# Mutating a minibinder against ribosomal RNA large subunit methyltransferase H

The target was ribosomal RNA large subunit methyltransferase H from Veillonellaceae.

Target sequence: MKYHIITIGKIKEAYLTAGMNEFLKRMKPFAQVEITVLAEEKMPARPSPAEKMQVLEKEGAKMSAHIRDTSYIYALDVQGRLLSSECLAAQMEEKSVHGYSEFTFIIGGPFGLAESVRTRAHQCISFGRMTFTHQMMRLLLLEQLYRVNKIQRHEPYHW

Starting binder: QEERYEEFEEMMEEMLRYAEKYFDEEDVREFRRMLEEMREEGDFEDEEEAFRELERILLRAMLRGSDREERRERQ

All structures and outcomes here are computed predictions, untested by experiment.

## Y22E and D67G

The first mutant, Y22E with D67G, was predicted to impair binding, so the starting design remained the incumbent. Binder Tyr22 had hydrogen-bonded to the target's Leu83 backbone and lain against its Gln144 and Arg147, while binder Asp67 formed a salt bridge with target Arg26. Either loss could have mattered, but the mutant could not be docked reliably.

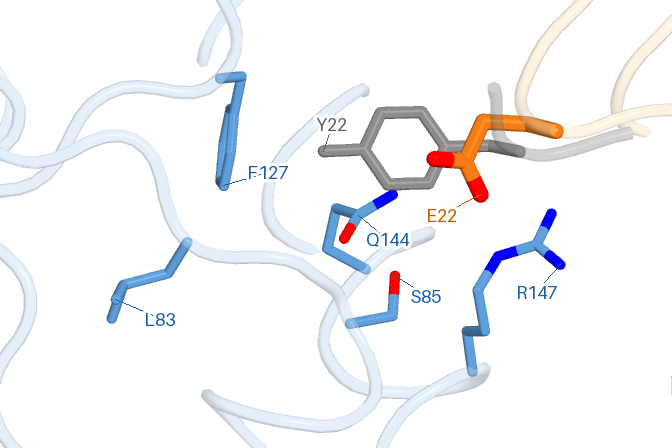
Y22E near target Leu83, Gln144 and Arg147, with the old side chain gray, the new one orange and target residues blue. In every panel, a dashed line is a polar contact in that particular model; only those that persist from model to model count as bonds in the text.

## F51R and R68E

F51R with R68E left predicted binding about the same and was not kept. Binder Arg51 reached the target's Thr131 backbone and Thr133, but binder Tyr18 lost its hydrogen bond to target Glu143, perhaps offsetting that gain.

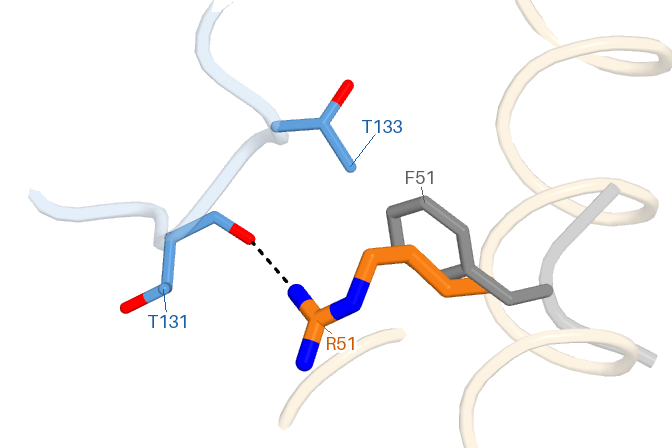
F51R beside target Thr131 and Thr133.

## S66H and R68Q

Predicted binding hardly moved with S66H and R68Q, and the incumbent stayed. Binder Ser66 had hydrogen-bonded to target Arg26; histidine bonded to target Glu143 instead, apparently an even trade. Binder Gln68 found no lasting partner.

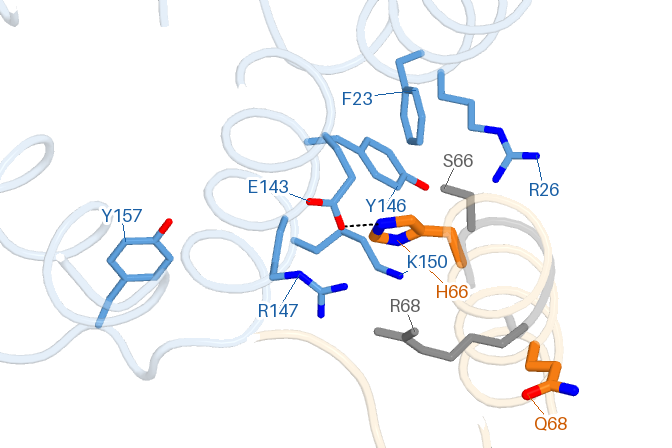
S66H and R68Q, with target Phe23, Arg26, Glu143 and Tyr146.

## Y22W and F23Y

Y22W and F23Y made no appreciable difference to predicted binding and were dropped. Binder Trp22 still leaned on target Arg147 but lacked tyrosine's bond to the target's Leu83 backbone. The new hydroxyl of binder Tyr23 bonded to target Glu143, possibly compensating.

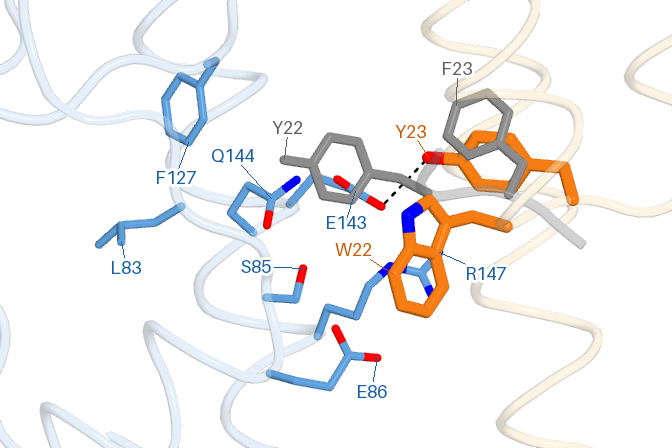
Y22W and F23Y near target Leu83, Glu143 and Arg147.

## E14R and R68K

E14R with R68K was predicted to impair binding severely and was discarded. Binder Glu14 had made no consistent target contact, and binder Arg68 only grazed target His158. With no trustworthy model of the mutant complex, the contacts offered no explanation.

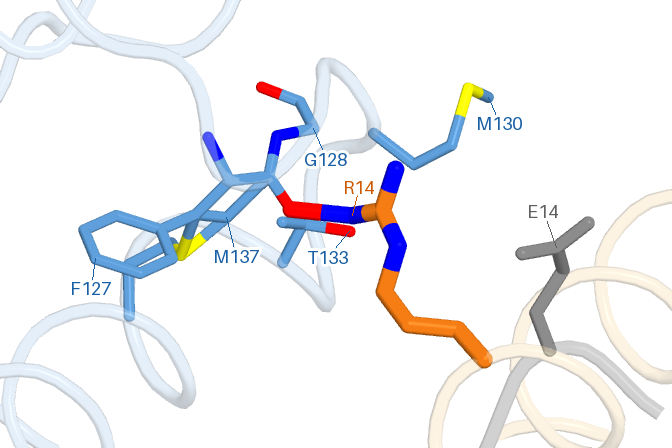
E14R near target Phe127, Met130 and Thr133.

## E55M and R68G

The pair E55M and R68G was predicted to impair binding greatly, leaving the incumbent in place. Binder Glu55 had hydrogen-bonded to target Tyr15 and Thr133, a role methionine suits poorly, and glycine may have loosened the binder's third helix. No dependable complex emerged to test either idea.

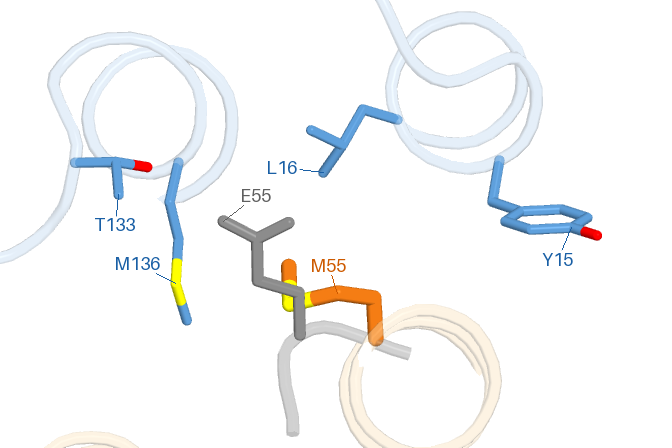
E55M among target Tyr15, Thr133 and Met136.

## E26I and R68E

E26I with R68E was predicted to impair binding and was set aside. Binder Glu26, in the second helix, had no regular target partner, and the mutant's placement was uncertain. Since R68E had been tolerated earlier, suspicion fell on E26I, though the contacts did not say why.

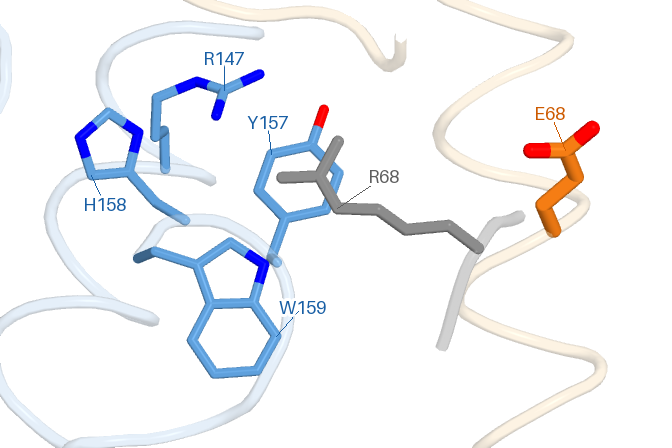
R68E near target Arg147, His158 and Trp159.

## K21F and R71E

K21F with R71E was predicted to improve binding, and this mutant became the incumbent. In the binder's first helix, Lys21 had merely brushed target Leu83; phenylalanine spread across target Leu82, Leu83 and Ser84. Binder Tyr18 also gained target Phe127, and binder Tyr22 gained target Ser84. Covering this greasy loop plausibly helped, although R71E, which made no lasting contact, was never tested separately.

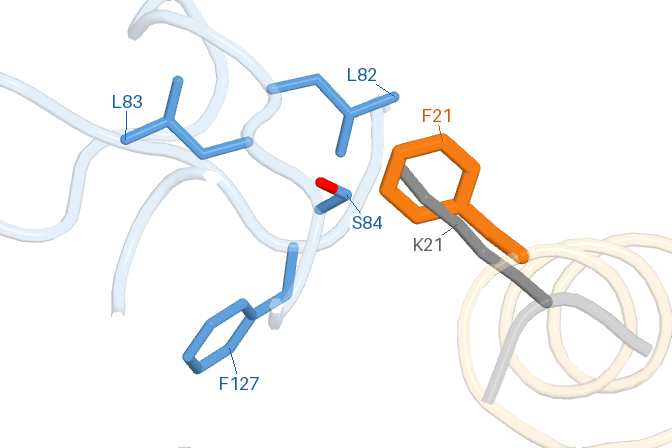
K21F beside target Leu82, Leu83, Ser84 and Phe127.

## L63F and E73R

A large predicted impairment of binding followed L63F with E73R, and neither was kept. Binder Leu63 had rested on target Glu22 and Phe23, while binder Glu73 paired with target Lys150. Reversing that charge could have introduced repulsion, but the mutant's position was too uncertain to tell.

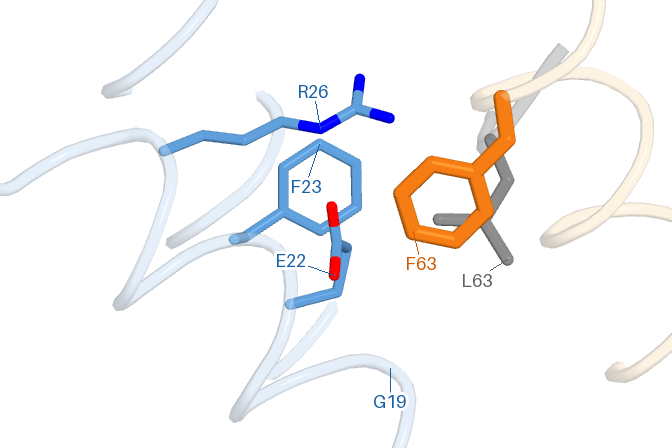
L63F near target Gly19, Glu22 and Phe23.

## L63F and E70D

Paired with E70D, L63F was again predicted to impair binding sharply, so the incumbent stood. Binder Glu70 had touched target Arg26 and hydrogen-bonded to target Tyr146. The shared phenylalanine might have fitted poorly in this sequence, but no credible complex was available to check.

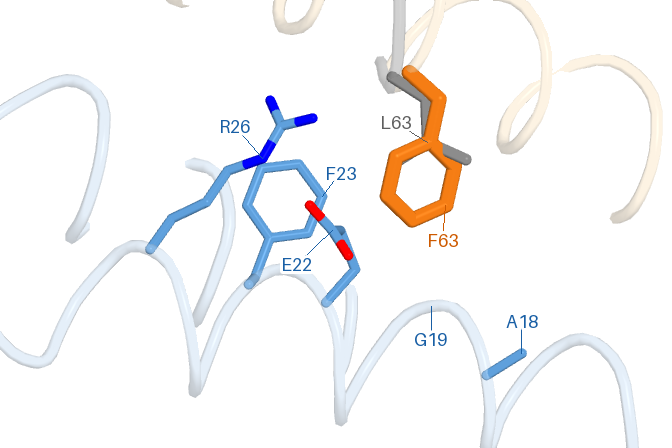
L63F with target Ala18, Gly19, Glu22, Phe23 and Arg26.

## F23L and E25A

F23L with E25A was predicted to impair binding and was rejected. The binder's loop residue Phe23 had lain against target Arg147, which leucine scarcely reached, and binder Glu70 slipped off target Arg26. A flat ring may suit arginine better, though an indirect effect of E25A remained possible.

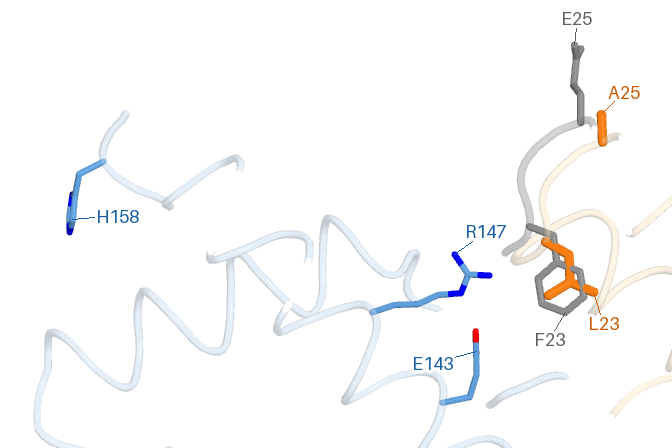
F23L and E25A, with target Glu143, Arg147 and His158.

## S66V and E70D

S66V and E70D were predicted to improve binding, and both joined the incumbent. Binder Val66 gave up serine's hydrogen bond but kept a nonpolar surface against target Phe23, Arg26 and Tyr157. Target Arg26 lost its salt bridge to binder Asp67 and formed new ones with binder Glu69 and Asp70, while binder Glu69 also bonded to target Tyr146. This regrouping of acids around the arginine may have contributed.

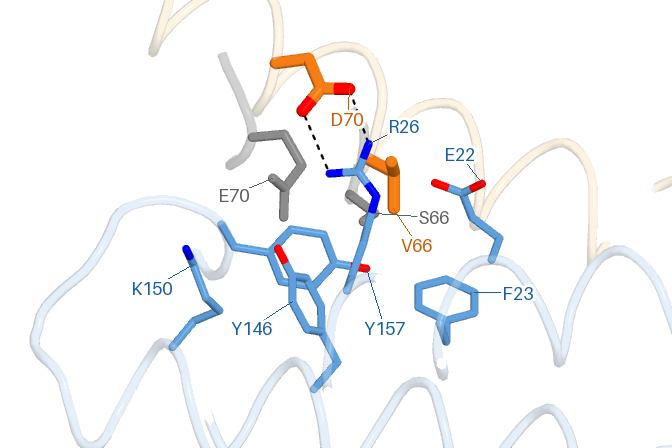
S66V and E70D among target Phe23, Arg26, Tyr146 and Tyr157.

## E14A and L58F

Binding was predicted to improve with E14A and L58F, giving a new incumbent. Binder Glu14 had by now been touching target Met130; alanine touched target Phe132 as well. Binder Phe58 kept leucine's contact with target Met136 and extended to target Leu140, which binder Met62 relinquished. Removing a charge and adding a ring both seemed suited to this hydrophobic surface, and neither could take sole credit.

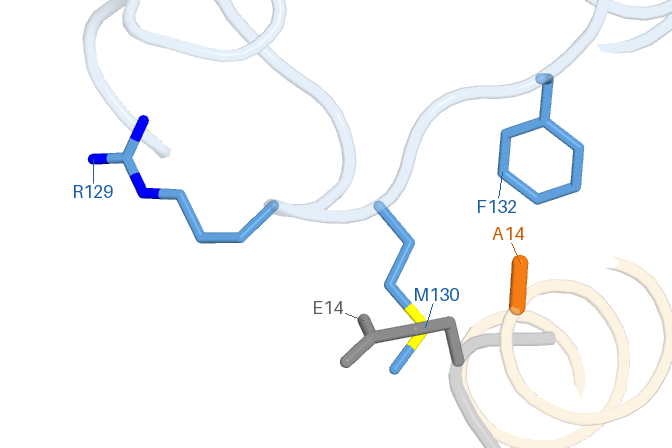
E14A beside target Met130 and Phe132.

## E47F and R72Y

The E47F and R72Y mutant was predicted to improve binding and replaced the incumbent. Binder Arg72 had only skimmed target Pro156 and Trp159, whereas tyrosine settled on the proline, a common partner for aromatic rings. Binder Met11 also met target Phe132, though binder Tyr18 and Tyr22 each lost a hydrogen bond. Binder Phe47 made no stable target contact, so any contribution from it was presumably indirect.

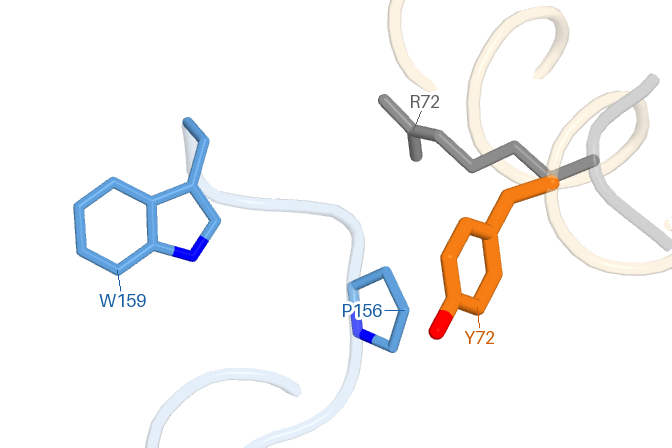
R72Y near target Pro156 and Trp159.

## F23Y and L63F

F23Y with L63F left predicted binding essentially unchanged, and the incumbent was retained. Binder Tyr23 lay against target Arg147. Binder Phe63 covered target Gly19, Glu22 and Phe23, while binder Leu59 shifted from target Gly19 toward target Leu16 and Met136. Phenylalanine could therefore fit at position 63, suggesting that the earlier setbacks depended on the surrounding sequence.

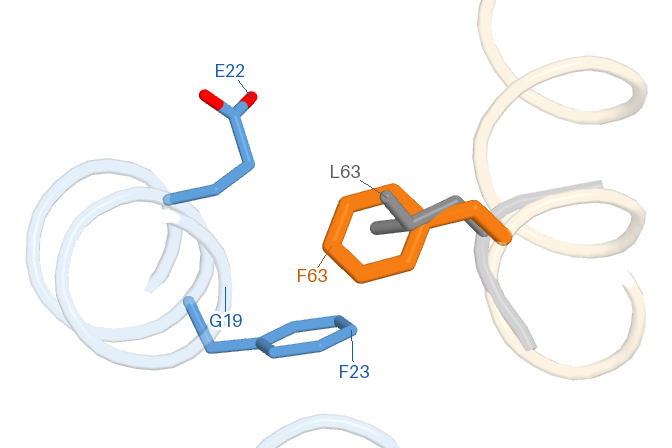
L63F against target Gly19, Glu22 and Phe23.

## Y22H and F23Y

Y22H with F23Y was predicted to impair binding and was not adopted. Binder His22 hydrogen-bonded to target Ser85, Gln144 and the Arg147 backbone, but lost tyrosine's bond to target Leu83 and its packing against target Ser84 and Phe127. With F23Y tolerated twice before, the smaller, more polar histidine was the likelier cause.

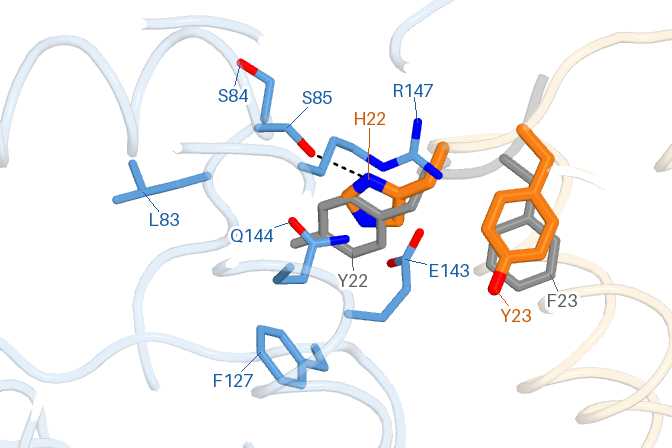
Y22H and F23Y near target Leu83, Ser85, Gln144 and Arg147.

## Y22H and L59I

Y22H with L59I was predicted to impair binding heavily, and the incumbent held. Binder His22 bonded to target Gln144 and the Phe127 backbone, again missing target Leu83. Binder Ile59 kept target Tyr15 and Leu139 but exchanged target Gly19 for Leu16. Its branching near the backbone may have fitted poorly, adding to the histidine's apparent cost.

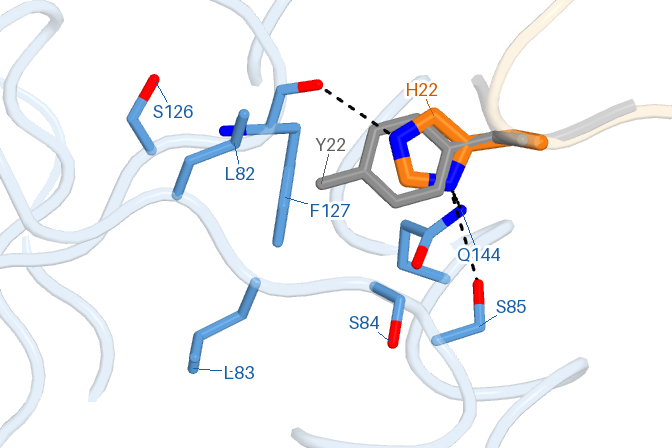
Y22H among target Leu83, Ser84, Phe127 and Gln144.

## What the predictions favored

The best design carried E14A, K21F, E47F, L58F, S66V, E70D, R71E and R72Y. It was predicted to bind far better than the start, through a confidently modelled interface.

Final binder: QEERYEEFEEMMEAMLRYAEFYFDEEDVREFRRMLEEMREEGDFEDFEEAFRELERIFLRAMLRGVDREDEYERQ

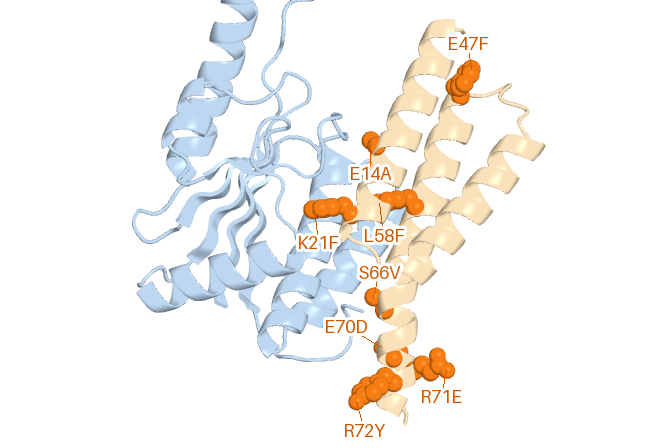
The final complex, with the target pale blue, the binder pale orange and side chains changed from the start as orange spheres.

On the binder's first helix, the predictions favored aromatics at 18, 21 and 22, covering the target's Leu82 to Ser84 loop, Phe127 and Leu140, with Tyr22 bonding to the target's Leu83 backbone. Small, nonpolar binder Ala14 suited target Met130 and Phe132, and a ring seemed preferable at binder position 23.

On the third helix, they favored hydrophobic Phe58, Leu59, Met62, Leu63 and Val66 against target Tyr15, Phe23, Met136, Leu139 and Leu140. Binder Glu55 supplied a hydrogen bond to target Tyr15, acids at binder 69 and 70 met the positive patch of target Arg26 and Lys150, and binder Tyr72 covered target Pro156.

The mutations to avoid, each judged only within a pair, were glutamate or histidine at binder position 22, arginine at 14 or 73, leucine at 23, isoleucine at 26 or 59, and methionine at 55. Phenylalanine at 63 was risky and brought no predicted gain even where it fitted.